# Mutations in an antibody Fv against variola glutaredoxin-2

The target was glutaredoxin-2, a thioredoxin-fold protein from Variola virus. The site combined a helix near the N-terminus, rich in acidic and polar side chains, with neighbouring loops that presented aromatic and aliphatic groups.

Target sequence: MKNVLIIFGKPYCSICENVSEAVEELKSEYDILHVDILSFFLKDGDSSMLGDVKRGTLIGNFAAHLSNYIVSIFKYNPQTKQMAFVDINKSLDFTKTDKSLVNLEILKSEIEKANYGVWPPVTE

Starting Fv: VH: QVQLVQSGAEVKKPGASVKVSCKASGYTLTFVFVHWVRQAPGQGLEWMGYIFPNKGVPKYAQNFQDRVTMTRDTSISTAYMELSRLRSDDTAVYYCARNSAEPGDPWLMGYWGQGTTVTVSS VL: DIVMSQSPSSLSASVGDRVTITCKSSQSLKSFRNGNSRLAWYQQKPGKSPKLLIYWASNRASGVPDRFSGSGSGTDFTLTISSLQPEDFATYYCQQIKSGFTFGQGTKLEIK

Predicted structure:
């Protein structure tokens, strides 16, 4: 089974659109799941990939996370059912306004570095 | 409510520079893009660029790239646009604009400053 | 760069009329995730700053009267004012936010 990259975006978010489009270039290595974060938290979400993750813990962590990120990426192992936060912000280049705002080389490095079970610090 | 308050009107001679400020008041978003847009008399809106204040990184429109500098001072919630080597066709109203919390698209211009009139005349 | 063309450049209408303004982009503005189009409409009254009316082609910004509506997808977009009011005398701009931030040239609406 391939690991999954989960892209949590907002509806009506141009930066989220460009990130999702860029991440699709990694579909040979990962299964890609594009998620509207509001829809995910208002419903149970996709049980085929996230079925064993406790929704309450996930909601709490994402609420704190949402204040710090325009778009979020997680690496998910469907066999172990663990998630790893991928710091997309390191790969973003806002001198660009299309999908090339994502440096895929840096993003691939961040995906490989991401540790399962480690969450980013919450910025207050 | 966020308000964007710009510096006052300026009269400049050709070849000079002008620096316009844009101070935000109200609550702070984690991700803010401050755009600069100008409007010559009787003409449409022209995007000049933006600055991403978190890292102080600007993106300039191609036709301003060699004459414009966009900066910020996060301690006073103020963005700046400086245009050098002014010409008479730089006479315009200069606006700052930024994203709002709703709609949540960071690139939409939900709030606008009142505008700063810059007149360039010999 | 994505070029935005508005039509008409100006028009005159009476209070109560239905007014239609069009905007055309040189490239599709459709999004990848949901197919919605990355287009905004702004109203600018004389001597005032622009005001966001419509975002993502068809969504009214907060506080915008329901007589304003946006429609269209891809490259062809329409702003409609269903029953023109005296305070709607303004210039209207479309803007793409897909790649860069190009404005249309504007449509000046004059009330007879």
């Amino acid at each position: 089974m391939k690991n999954v990259l989960i892209i949590f975006g907002k509806p009506y978010c141009s930066i989220c659109e460009n990130v999702s489009e860029a991440v699709e270039e990694l579909k040979s290595e990962y299964d890609i799941l594009h998620v509207d974060i509001l829809s995910f938290f208002l419903k149970d979400g996709d049980s085929s990939m996230l079925g064993d993750v406790k929704r309450g813990t996930l909601i709490g962590n994402f609420a704190a996370h949402l204040s710090n990120y325009i778009v979020s990426i997680f690496k998910y192992n469907p066999q172990t059912k663990q998630m790893a936060f991928v710091d997309i912000n390191k790969s973003l280049d806002f001198t660009k306004t299309d999908k090339s705002l994502v440096n895929l080389e840096i993003l691939k490095s961040e995906i490989e570095k991401a540790n399962y079970g480690v969450w980013p610090p919450v910025t207050e | 409510q966020v308000q964007l308050v710009q510096s006052g009107a300026e009269v400049k001679k050709p070849g000079a520079s002008v620096k316009v400020s844009c101070k935000a008041s109200g609550y702070t978003l984690t991700f803010v893009f401050v755009h600069w847009v100008r409007q010559a008399p009787g003409q449409g809106l022209e995007w000049m660029g933006y600055i991403f204040p978190n890292k102080g990184v600007p993106k300039y429109a191609q036709n301003f790239q060699d004459r414009v500098t966009m900066t910020r001072d996060t301690s006073i919630s103020t963005a700046y646009m400086e245009l050098s080597r002014l010409r008479s066709d730089d006479t315009a109203v200069y606006y700052c604009a930024r994203n709002s919390a709703e709609p949540g698209d960071p690139w939409l211009m939900g709030y606008w400053g009142q505008g700063t009139t810059v007149t360039v005349s010999s | 760069d994505i070029v935005m063309s508005q039509s008409p450049s100006s028009l005159s209408a009476s209070v109560g009329d239905r007014v239609t303004i069009t905007c055309k982009s040189s490239q599709s503005l459709k999004s990848f995730r949901n197919g919605n189009s990355r287009l905004a409409w702004y109203q600018q009254k004389p001597g005032k700053s622009p005001k966001l009316l419509i975002y993502w082609a068809s969504n009214r910004a907060s506080g915008v009267p329901d007589r304003f509506s946006g429609s269209g997808s891809g490259t062809d977009f329409t702003l409609t004012i269903s029953s023109l009011q005296p305070e709607d005398f303004a210039t209207y701009y479309c803007q793409q936010i897909k790649s860069g931030f190009t404005f249309g040239q504007g449509t000046k609406l004059e009330i007879k």

Binder residues are marked HC (heavy chain) or LC (light chain) and numbered sequentially along each chain; unmarked residues belong to the target. All structures and effects were computed, not measured by experiment. Each mutant was built on and compared with the parent sequence, meaning the best design up to that point.

## LC N34S

The likely effect of LC N34S was slightly stronger predicted binding. In CDR-L1, LC Asn34 had only grazed Glu17, whereas serine hydrogen-bonded to it through both backbone and side chain. The short hydroxyl probably suited the carboxylate better, although LC Phe32 lost its own backbone bond to Glu17. The mutation was carried forward.

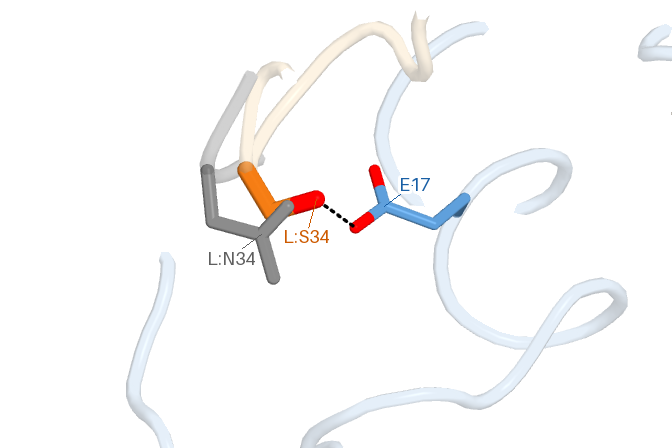
LC N34S beside Glu17, with the old side chain in gray, the new one in orange and the target in blue. In every panel, a dashed line is a polar contact in that particular model; the text follows the consensus of the predictions, so the two can differ.

## LC F32R

With LC F32R, the binder was predicted to bind about equally well. The CDR-L1 phenylalanine had lain across Ser20, Glu21 and Glu24, while arginine touched only Glu21. Attraction to this acidic helix may have offset the lost packing, though no salt bridge appeared. The parent sequence was kept.

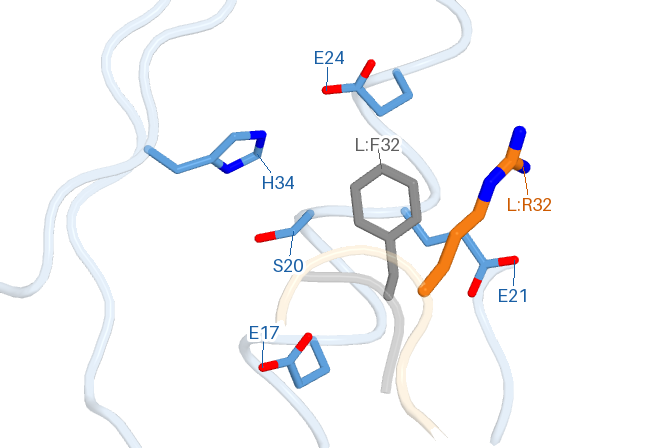
LC F32R with target Ser20, Glu21 and Glu24.

## LC W56V

The bottom line on LC W56V was essentially unaffected binding in the model. The CDR-L2 tryptophan had covered Tyr12, Cys13 and Ser14, and valine reached only Tyr12. New hydrogen bonds elsewhere, including one from LC Arg33 to the Lys10 backbone, may have compensated. Tryptophan stayed.

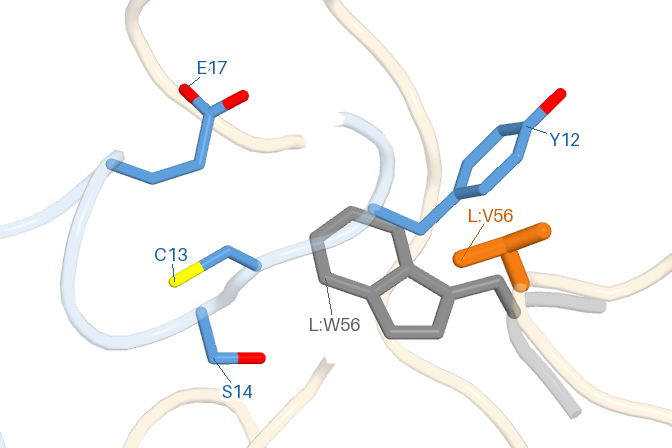
LC W56V with target Tyr12, Cys13 and Ser14.

## LC W56E

LC W56E gave a far worse predicted binder. Like valine, glutamate retained only the Tyr12 contact, so losing the ring was an unlikely explanation. The probable cost was a negative charge close to Glu17. The bond from LC Arg38 to Asn18 also disappeared, as did the one from the LC Ser34 backbone to Glu17. The mutant was dropped.

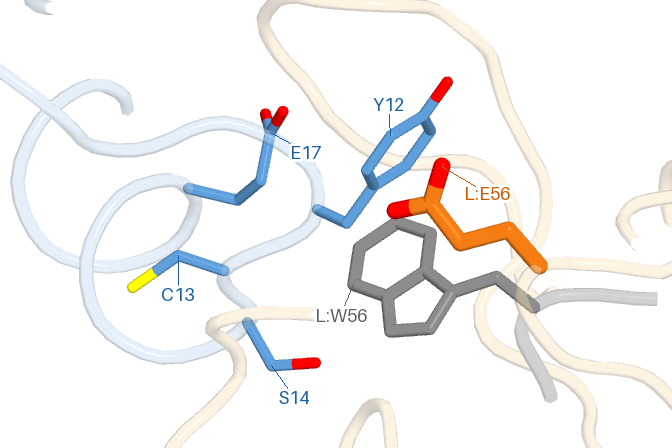
LC W56E with target Tyr12, Cys13, Ser14 and Glu17.

## LC S31G/R33Y

The expected effect of LC S31G/R33Y was neither stronger nor weaker binding. In CDR-L1, glycine gave up most of the serine's contact with Glu17. Tyrosine lost the arginine's contact with Ser20, but kept the backbone bond to Glu17 and added a bond to the His34 backbone. Gains and losses seemed to cancel, and neither mutation was kept.

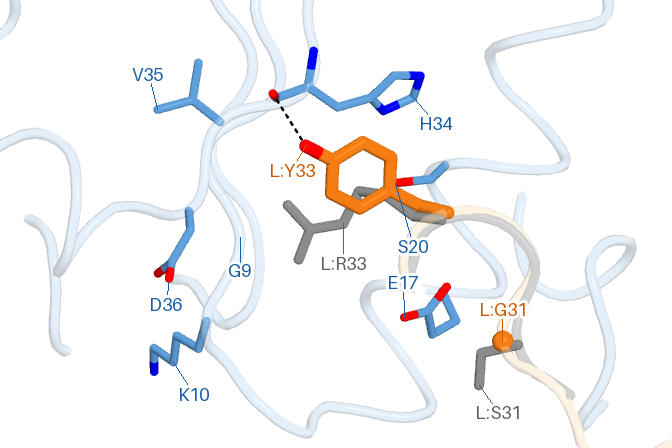
LC S31G/R33Y with target Glu17, Ser20 and His34.

## LC N59F

With LC N59F, the binder was expected to bind worse. Both asparagine and phenylalanine rested against Tyr12 from CDR-L2, so the ring found no new partner. Meanwhile, packing was lost between LC Arg38 and Ser14 and between HC Thr30 and Ser67, suggesting that the extra bulk shifted the fit. Asparagine was retained.

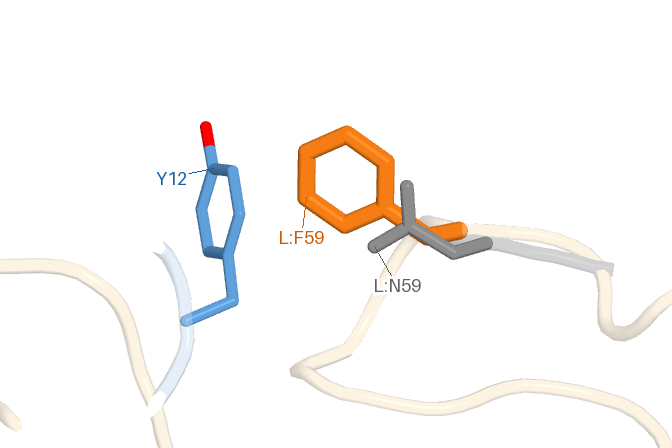
LC N59F beside target Tyr12.

## LC S34N/K98L

For LC S34N/K98L, the bottom line was poorer computed binding. Restoring asparagine removed the serine's hydrogen bonds to Glu17. In CDR-L3, lysine had only brushed Thr97, and leucine made similarly faint contact with Thr97 and Asn18. The reversion probably contributed, given the LC N34S result, but the leucine's share was unresolved. Both were discarded.

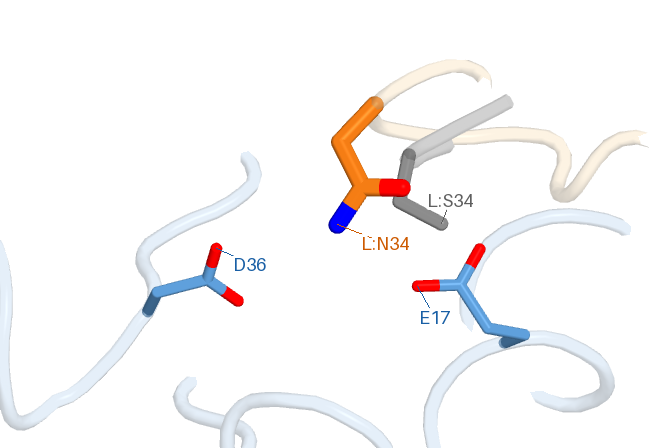
LC S34N with target Glu17 and Asp36.

## HC F52L/LC S31R

HC F52L/LC S31R made a much worse binder in the model. In CDR-H2, leucine met Phe94 as phenylalanine had, and in CDR-L1, arginine turned the serine's simple contact with Glu17 into a salt bridge. However, HC Thr30 let go of Ser67, and HC Tyr50 came off Thr97. The new charge pair may have come at the expense of heavy-chain fit, but neither mutation was tested alone. The parent sequence stood.

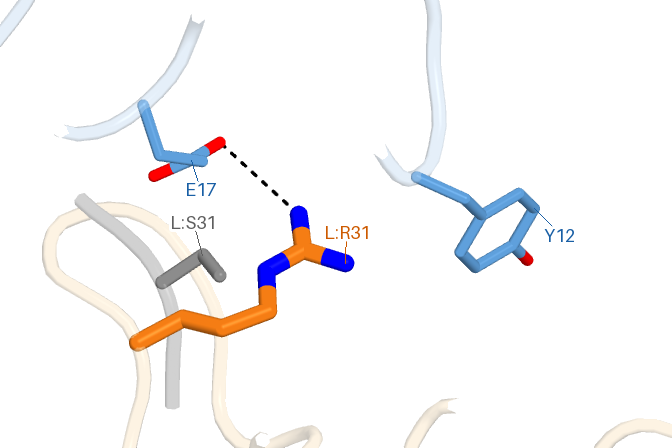
LC S31R with target Tyr12 and Glu17.

## LC R33Q/S99L

The predicted effect of LC R33Q/S99L was slightly stronger binding. Glutamine preserved the backbone bond to Glu17 and the contact with His34, while giving up Ser20. In CDR-L3, serine had scarcely reached Thr97, whereas leucine lay against Asp98. The longer reach may have helped, though the two effects could not be separated. Both entered the parent sequence.

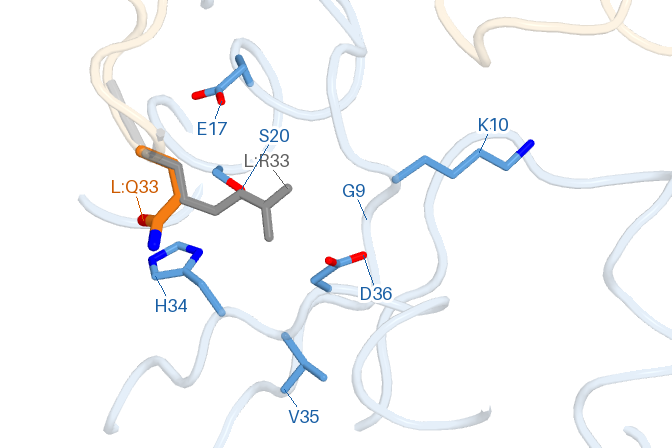
LC R33Q with target Glu17, Ser20 and His34.

## HC W107F/LC Q33R

With HC W107F/LC Q33R, the Fv was modelled to bind about as well as before. In CDR-H3, phenylalanine kept the tryptophan's contacts with Ser14, Ile15 and Thr97 but fell short of Leu101. Arginine regained Ser20 and bonded to the Lys10 backbone, perhaps balancing the smaller ring. Neither was adopted.

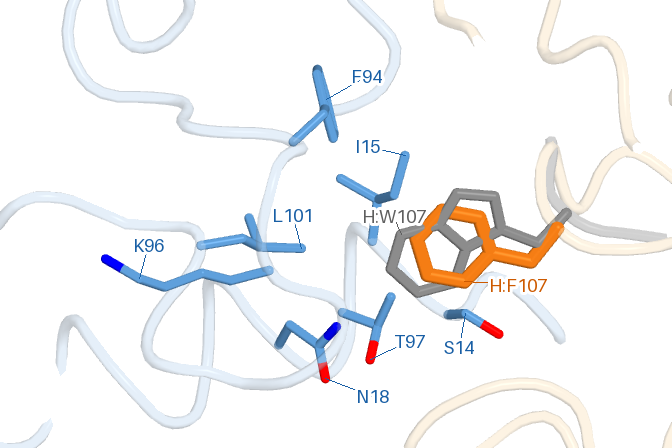
HC W107F with target Ser14, Ile15, Thr97 and Leu101.

## HC K55L/LC Q33Y

On balance, HC K55L/LC Q33Y left predicted binding unaffected. The CDR-H2 lysine had only skimmed Asn89 and Leu92, and leucine made no lasting contact. Tyrosine kept the glutamine's contacts and added Ser20, which LC Phe32 lost. LC position 33 probably tolerated such variety because its bond to Glu17 came from the backbone. The parent sequence was unchanged.

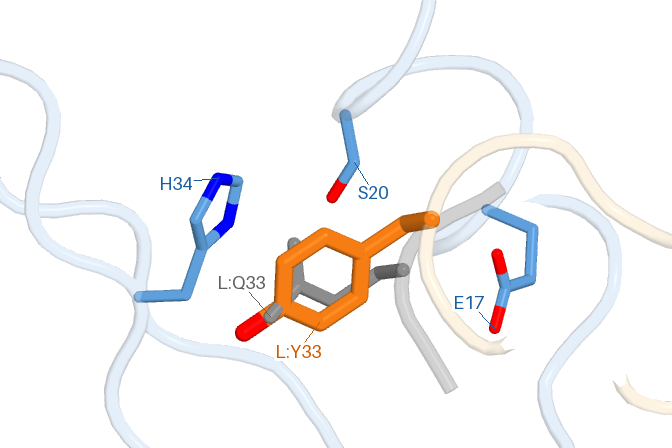
LC Q33Y with target Glu17, Ser20 and His34.

## HC F52I/LC N36F

HC F52I/LC N36F brought no appreciable change in computed binding. Isoleucine took over the phenylalanine's contact with Phe94. In CDR-L1, the new ring settled against Tyr12, which asparagine had hardly touched, while HC Phe31 lost Tyr69. Added aromatic bulk beside Tyr12 again came without a net gain, and the pair was set aside.

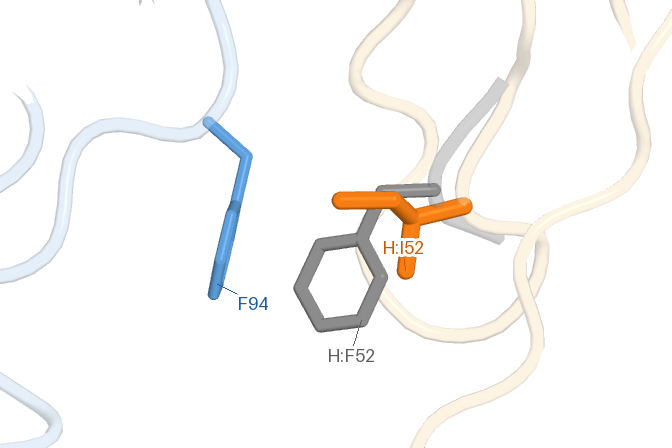
HC F52I beside target Phe94.

## HC F52Y/LC L99N

With HC F52Y/LC L99N, the binder was predicted to bind better. Tyrosine maintained the aromatic contact with Phe94. Asparagine stayed against Asp98, as leucine had, and added a hydrogen bond to Thr97. An amide plausibly suited this polar loop better than a hydrocarbon, although the gain could be assigned only to the pair. Both were carried forward.

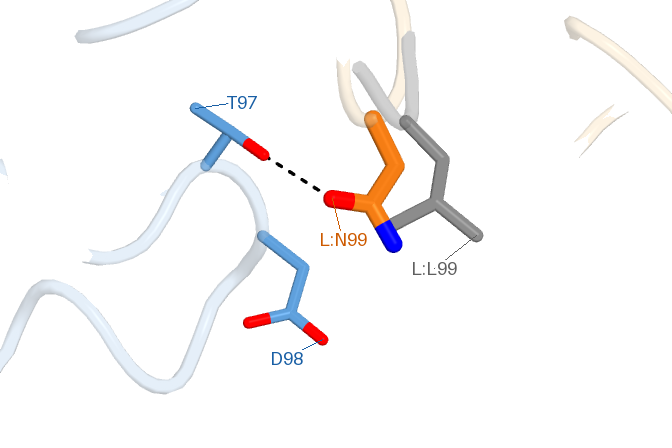
LC L99N with target Thr97 and Asp98.

## HC F31N/P53V

The modelled effect of HC F31N/P53V was slightly stronger binding. In CDR-H1, phenylalanine had spanned Asn68, Tyr69 and Ile70. Asparagine kept only Ile70 of these but hydrogen-bonded to the Ser67 backbone, possibly a favorable trade. Neither proline nor valine in CDR-H2 made steady contact, so the contacts did not explain any contribution from HC P53V. Both were kept.

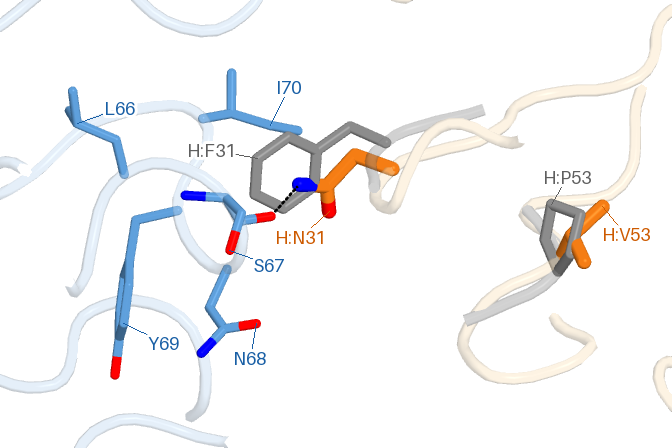
HC F31N/P53V with target Ser67, Asn68, Tyr69 and Ile70.

## HC F31N/F52Y/P53V with LC R33Q/N34S/S99N

This combination was the best overall. Its predicted binding was far better than that of the starting Fv, and its interface was modelled with confidence.

Final Fv: VH: QVQLVQSGAEVKKPGASVKVSCKASGYTLTNVFVHWVRQAPGQGLEWMGYIYVNKGVPKYAQNFQDRVTMTRDTSISTAYMELSRLRSDDTAVYYCARNSAEPGDPWLMGYWGQGTTVTVSS VL: DIVMSQSPSSLSASVGDRVTITCKSSQSLKSFQSGNSRLAWYQQKPGKSPKLLIYWASNRASGVPDRFSGSGSGTDFTLTISSLQPEDFATYYCQQIKNGFTFGQGTKLEIK

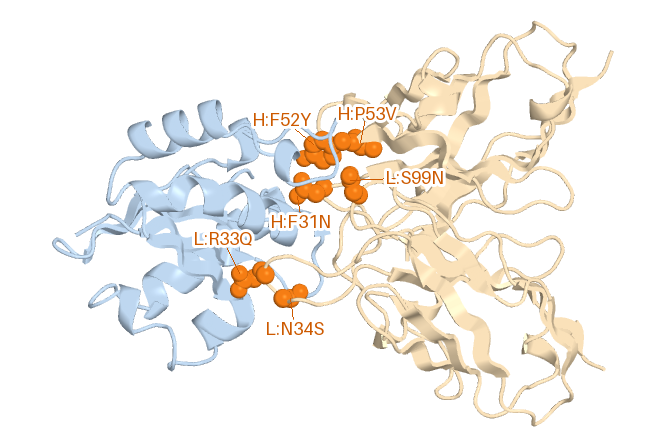
The final complex, with the target in pale blue, the binder in pale orange and side chains that differ from the start as orange spheres.

## What the target wanted from a binder

At the helix, the predictions favored small hydrogen-bond donors around Glu17: serine at LC 34, supported by the backbone of LC 32 to 34, with LC Arg38 bonding to nearby Asn18. The side chains at LC 32 and 33 were more open to change.

The hydrophobic contacts centred on Ile15, Ile70 and Phe94, covered by HC Phe33, HC Tyr52, HC Pro106 and HC Trp107. Around them, the best design placed asparagines at HC 31 and LC 99 to bond with Ser67 and Thr97, although these, like HC Tyr52, arrived in double mutants. HC Tyr50, HC Lys59 and HC Asp105 supplied further hydrogen bonds but were never varied.

The predictions argued against negative charge at LC 56, where tryptophan and valine both served, and against phenylalanine at LC 59. They also strongly disfavored combining leucine at HC 52 with arginine at LC 31, despite the salt bridge to Glu17.